Side-chain swaps in a nanobody against a bacterial anti-sigma factor antagonist

A serine at the start of a helix marks the site on this bacterial anti-sigma factor antagonist, beside a leucine-rich patch with charged residues around its rim. The binder is a 126-residue nanobody, numbered sequentially rather than by an antibody scheme. All structures and outcomes here are computed: a model's assessment of the interface decides each comparison, and nothing is assayed.

Target sequence: MLPPLKDPQKTGDIIMDITVNQEGKTITIKVNGDIDENGAEMLKAQFGRLNLTTIKDVIIDFSNVHYIGSSGIGKLLLFYKNIAVNGGSITIVNTQDTVYSLFQELKLNSILTIQRV

Starting nanobody: QVQLQESGGGLVQAGGSLRLSCAASGNISRFFMMGWYRQAPGKERELVASITNEDVELYADSVKGRFTISRDNAKNTVYLQMNSLKPEDTAVYYCAAVMLSSSSSSGYRPKLYIYWGQGTQVTVSS

A model of the two together, with the target as the first chain:
Amino acid sequence: MLPPLKDPQKTGDIIMDITVNQEGKTITIKVNGDIDENGAEMLKAQFGRLNLTTIKDVIIDFSNVHYIGSSGIGKLLLFYKNIAVNGGSITIVNTQDTVYSLFQELKLNSILTIQRV
Amino acid sequence: QVQLQESGGGLVQAGGSLRLSCAASGNISRFFMMGWYRQAPGKERELVASITNEDVELYADSVKGRFTISRDNAKNTVYLQMNSLKPEDTAVYYCAAVMLSSSSSSGYRPKLYIYWGQGTQVTVSS
């Protein structure tokens, strides 16, 4: 059989872009693309470059995220715990309905600050 | 099919401790996360604690510092150590296991499956 249908993502091959802007103790991370297995590893790498002792607020912009898998959610939760241990906070903004409803079903909105579009 | 069996509930005085166990009928490493929920009479079921397949522990604010979740993959069991118990902790405690799977037919959203145990009563007397 030919390979299964492509991953349901809209972007074809995994070319996810992460833009980081830091102003003082606030970091804004914009994710452009789907957070599949490769996207989760890119997020992990980007999170690993941050100095968590100097960051107070992290804003992650999901406006261009249409899919997130378990690897992506796992990396977000790990990052949340690392930020929280350092006294910081994380907010996910511009979350589209499909991703937002997934977080609601997992009850992650009781742990993370998740805002819908 | 996943079967979850809770044990360890009971009656305890305030300030006391209990340890809940949740034994799964299969390999728990396949679940994205497992956790404990509780439901007091007349209230909705609420998340108490959860642990992910990467060992990230999550806690409701009401139990932080008093409860500890852990798992033993070799025994296919998840535990909730409950210390410094308060009367407001009185509830039926349910174990849950969560799987996420890909589905091309769901508009790129992972399919969510939650499996529940039957519950175990915890009663904290003042």

The serine is target Ser70, initially contacted by binder Phe32 and Leu100. Each mutant is built from and compared with the reference, the best design so far. Swapped residues always belong to the binder, and their contact partners to the target.

Swapping Arg109 to Tyr and Pro110 to Phe in CDR3 gives a mutant that ranks lower. Arg109 forms a salt bridge with target Glu105 and a hydrogen bond with Ser101, whereas tyrosine only grazes Tyr67. Phe110 keeps the proline's contacts with Tyr67 and Leu102 and adds Ile68 and Thr98, but this packing apparently cannot offset the lost polar interactions.

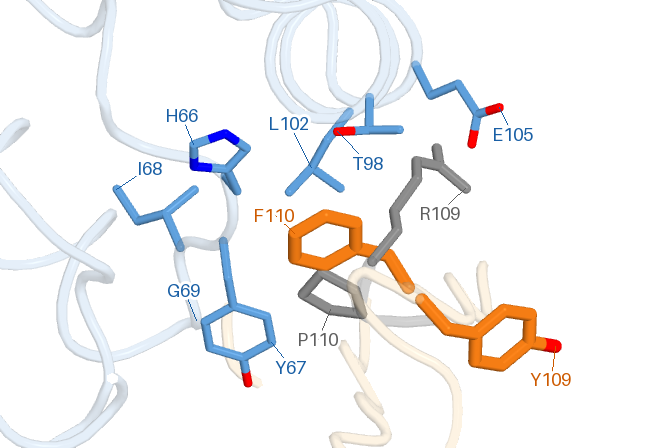
Arg109 to Tyr and Pro110 to Phe near target Tyr67, Leu102 and Glu105, with old side chains gray, new ones orange and target residues blue. Only one of the repeated predictions is pictured each time, with dashes for its possible hydrogen bonds; the text counts only contacts that most of the models share.

Phe32 to Ile in CDR1, with Ile114 to Leu in CDR3, is predicted to be very harmful. In the reference, Phe32 rests against target Ser70 and Ile73, and Ile114 just reaches Glu105. Both swaps preserve hydrophobicity, yet the model cannot place the mutant reliably, so no new contacts explain the result.

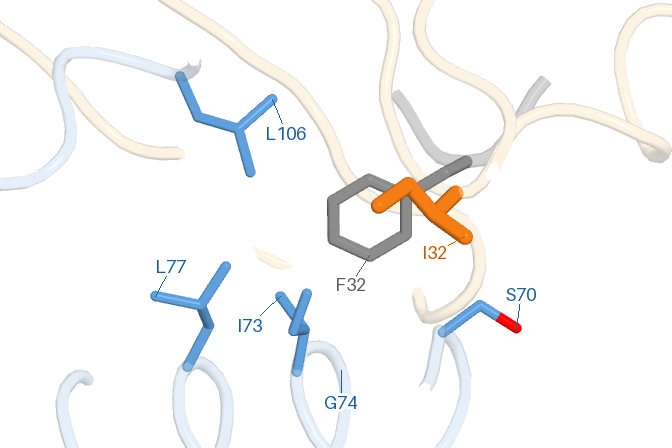
Phe32 to Ile beside target Ser70, Ile73 and Gly74.

With Leu58 to Arg in CDR2 and Leu112 to Gly in CDR3, the nanobody is far less likely to bind, by the model. Leu58 lies against target Leu77, Tyr80 and Lys81, and Leu112 against Glu105 and Leu106. The mutant's pose is uncertain, but putting a charge on one hydrophobic patch while stripping a side chain from another is plausibly costly.

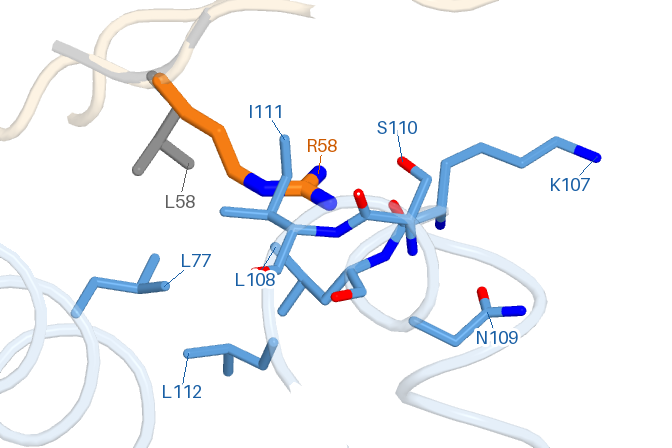
Leu58 to Arg near target Leu77 and Ile111, with the mutant laid onto the earlier design's pose.

The CDR3 pair Met99 to Pro and Leu112 to Ile greatly outperforms the reference in silico. The pose shifts, and residue 112 leaves target Glu105 and Leu106 for Gly69, Ser70 and Leu102. Met99 has no stable partner, and proline only brushes Ser70, so it may act by stiffening the loop. Binder Phe32 gains Gly74, Tyr37 gains Leu106, and Ser101 makes a backbone hydrogen bond to Ser70. This new seating seems to outweigh the losses, which include the Arg109 salt bridge to Glu105. Both swaps enter the reference.

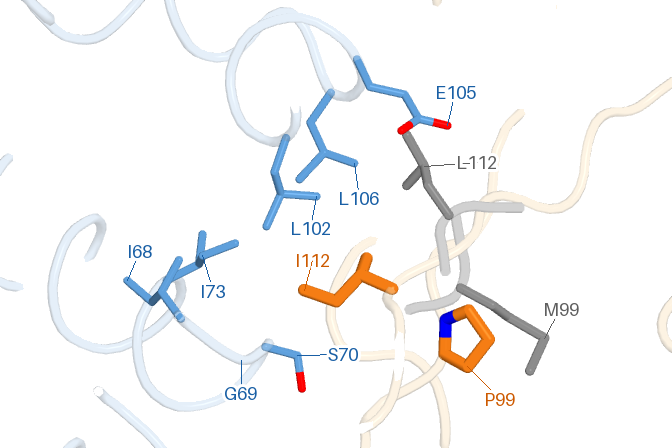
Met99 to Pro and Leu112 to Ile among target Gly69, Ser70, Leu102 and Leu106.

Leu58 to Tyr together with Pro99 to Gly ranks far lower, and the reference stands. Leu58 now sits among target Leu77, Tyr80 and Ile111, while the mutant has no dependable pose. Tyrosine may fit that patch poorly, or glycine may loosen CDR3.

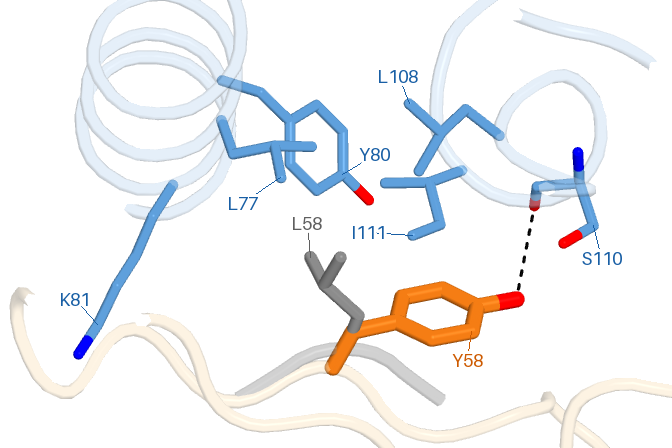
Leu58 to Tyr among target Leu77, Tyr80 and Ile111.

A mutant carrying Phe32 to Thr and Ile114 to Lys underperforms severely in silico. Threonine hydrogen-bonds to target Ser70 but gives up Ile73 and Gly74. Ile114 packs against Glu105 and Leu106; lysine keeps Leu106 and bonds to the Glu105 backbone. Binder Gly107 also loses its backbone bond to Asp36. The new hydrogen bonds appear to be poor substitutes for nonpolar packing.

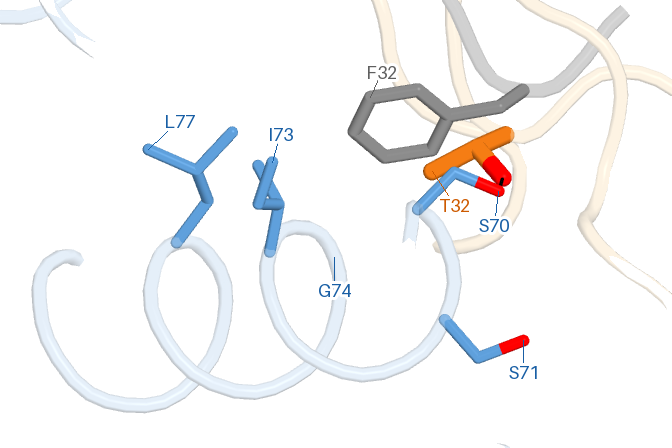
Phe32 to Thr beside target Ser70, Ile73 and Gly74.

Val56 to Trp in CDR2 and Ser106 to His in CDR3 are together predicted to be very harmful. Valine touches target Leu77, Leu78 and Lys81, but the much larger tryptophan misses Leu77. Histidine turns a faint contact with Asp13 into a hydrogen bond. Meanwhile, the binder's Glu54 salt bridge to Lys75 and Gly107 bond to Asp36 disappear, perhaps because the added bulk displaces the loops.

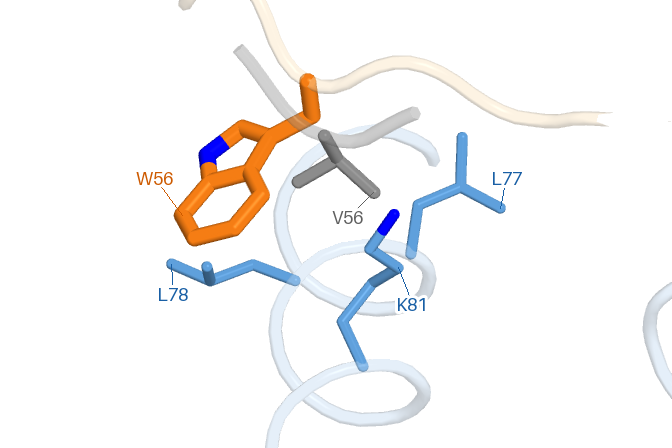
Val56 to Trp against target Leu77, Leu78 and Lys81.

Ser103 to Asn and Gly107 to Pro, both in CDR3, leave the ranking about level and are not retained. Asparagine sits more fully against target Glu37 than serine does. Proline loses the glycine's backbone bond to Asp36 and merely skims Gln9, suggesting that this bond is dispensable.

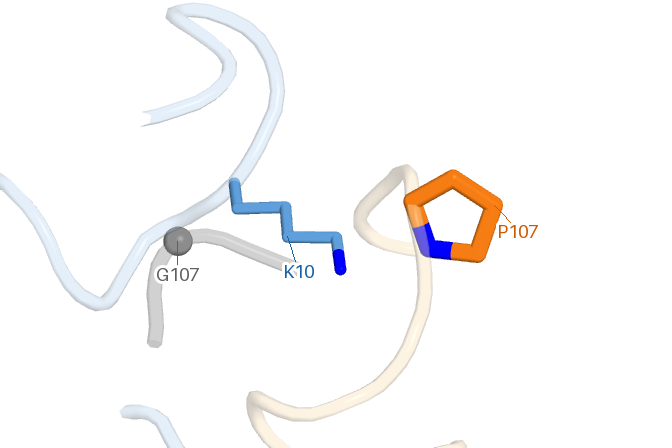
Gly107 to Pro near target Lys10, with the old binder laid onto the new pose.

Combining Phe32 to Tyr with Pro110 to Lys makes binding far less likely, by the model. Tyrosine keeps target Ser70 and Gly74 but loses Ile73, possibly because its hydroxyl suits that nonpolar surface poorly. Lys110 preserves the proline's backbone bond to Tyr67, though the loop may be less constrained: binder Gly107 releases Asp36 and Arg109 leaves Asp34.

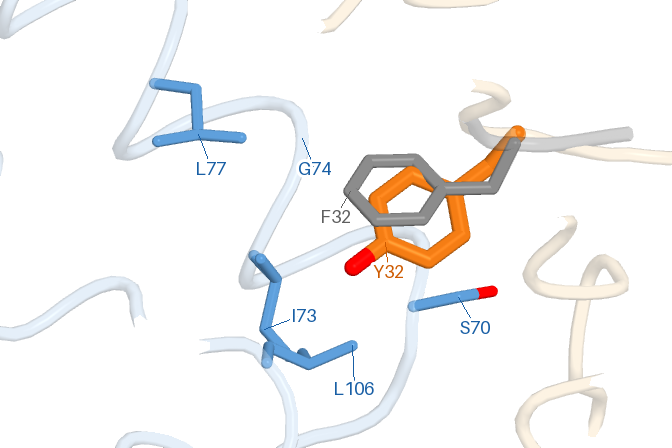
Phe32 to Tyr near target Ser70, Ile73 and Gly74.

Ser103 to Asn, this time with Gly107 to Tyr, is predicted to be harmless but no help, so the reference is unchanged. Asparagine, like serine, hardly meets target Glu37, and tyrosine gives up Asp36 without finding a lasting partner. This stretch of CDR3 seems tolerant.

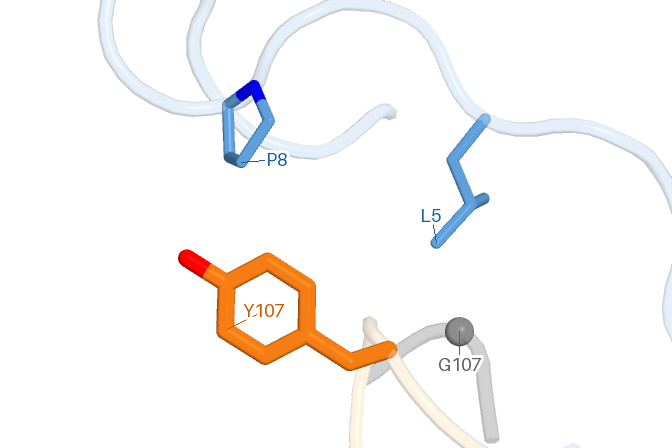
Gly107 to Tyr near target Leu5 and Pro8, with the old binder laid onto the new pose.

Pro99 to Ile with Ile112 to Leu ranks lower. Ile99 makes no stable contact, and Leu112 returns from target Gly69, Ser70 and Leu102 to Glu105 and Leu106. The pose shifts, restoring the Arg109 salt bridge to Glu105 but undoing the gains at binder Phe32, Tyr37 and Ser101. Methionine and isoleucine at 99 thus give similar contacts alongside Leu112, although the roles of Pro99 and Ile112 remain unseparated.

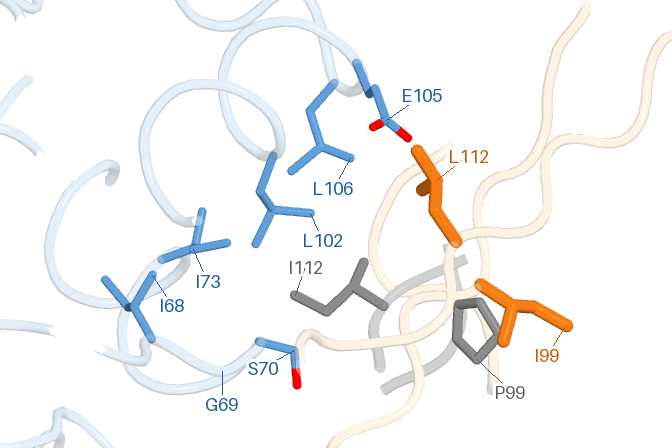
Pro99 to Ile and Ile112 to Leu near target Ser70, Leu102, Glu105 and Leu106.

Phe32 to Leu, paired with Glu54 to Asp in CDR2, outperforms the reference in silico. Leucine holds target Ser70 and Ile73 while releasing Gly74. The shorter aspartate exchanges the Lys75 salt bridge for packing against Leu78. Binder Met33 now reaches Leu106 and Leu108, and Leu100 regains Ser70, so the smaller side chains may let their neighbors settle closer. This mutant becomes the reference.

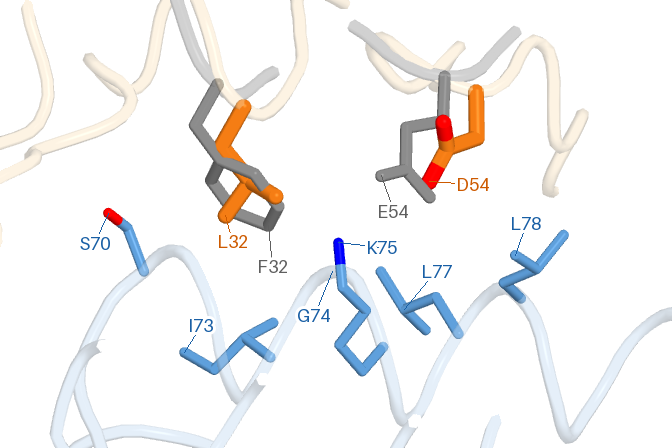
Phe32 to Leu and Glu54 to Asp along target Ser70, Ile73, Lys75 and Leu78.

Asp55 to Glu in CDR2 and Ser102 to Tyr in CDR3 are predicted to be neutral and are not carried forward. Residue 55 loses a marginal contact with target Lys81, while tyrosine leans on Glu37, which serine only grazes. Both positions appear peripheral.

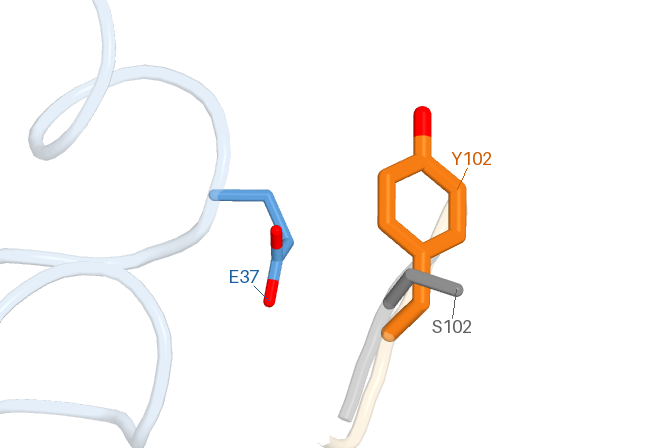
Ser102 to Tyr beside target Glu37.

The CDR1 mutant with Leu32 to Phe and Met33 to Phe underperforms in silico. Residue 32 still contacts target Ser70 and Ile73, but Phe33 keeps only Leu108 of the methionine's partners, losing Leu106. Binder Leu100 also leaves Ser70. Adjacent rigid rings may fit less closely than the flexible aliphatic pair.

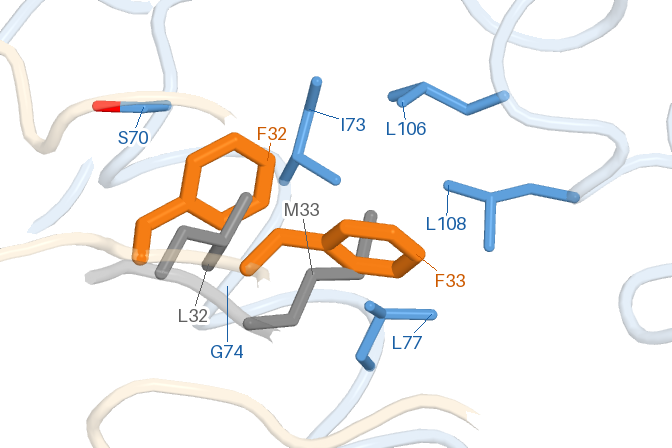
Leu32 to Phe and Met33 to Phe facing target Ile73, Leu106 and Leu108.

Leu58 to Tyr with Ser106 to His ranks far lower. Residue 58 abandons target Leu77 and Tyr80 for Ser110 and Ile111, hydrogen-bonding to the Ser110 backbone, while residue 106 trades a faint contact with Asp13 for one with Thr11. Binder Met33 loses Leu106 and Leu108, and Val56 loses Leu77. Disrupted hydrophobic packing is the likely cause, though neither swap is tested alone.

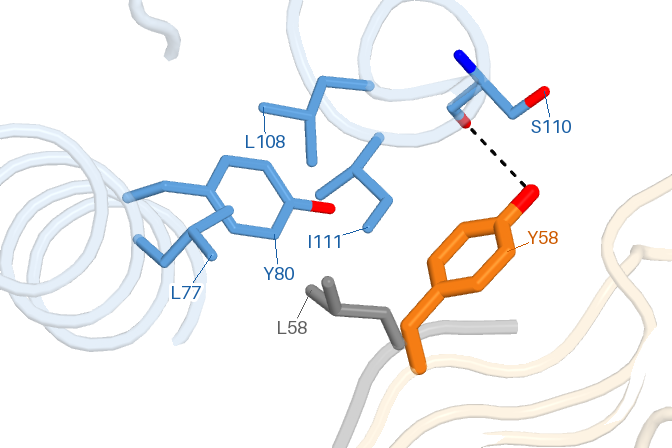
Leu58 to Tyr among target Leu77, Tyr80, Ser110 and Ile111.

The best design overall carries Phe32 to Leu, Glu54 to Asp, Met99 to Pro and Leu112 to Ile. It ranks far higher than the starting nanobody, and its predicted interface is confident.

Final nanobody: QVQLQESGGGLVQAGGSLRLSCAASGNISRFLMMGWYRQAPGKERELVASITNDDVELYADSVKGRFTISRDNAKNTVYLQMNSLKPEDTAVYYCAAVPLSSSSSSGYRPKIYIYWGQGTQVTVSS

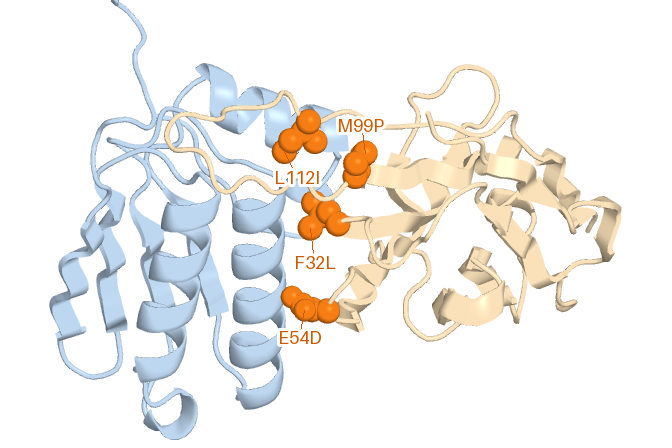
The final complex, with the target pale blue, the binder pale orange and side chains that differ from the start as orange spheres.

The predictions favor aliphatic side chains over this target's hydrophobic surface. Binder Leu32 covers Ser70 and Ile73, Met33 reaches Leu106 and Leu108, and Val56 and Leu58 share Leu77. In CDR3, Ile112, paired with Pro99, fits against Gly69, Ser70 and Leu102, while Leu100 meets Ser70 and Ile114 meets Leu106. From the framework, Tyr37 contacts Leu106 and Leu47 contacts Ile111. At the rim, the preferred design has a short Asp54 against Leu78, an Arg109 salt bridge to Asp34, and backbone hydrogen bonds from Ser101 to Ser70 and Pro110 to Tyr67. Binder positions 55, 102, 103 and 107 appear permissive.

With the caveat that every swap comes in a pair, the model disfavors aromatic rings at binder positions 33, 56 and 58, hydroxyl groups at 32, positive charges at 58, 110 and 114, and glycine at 99 or 112. Above all, it disfavors giving up hydrophobic packing to gain a hydrogen bond.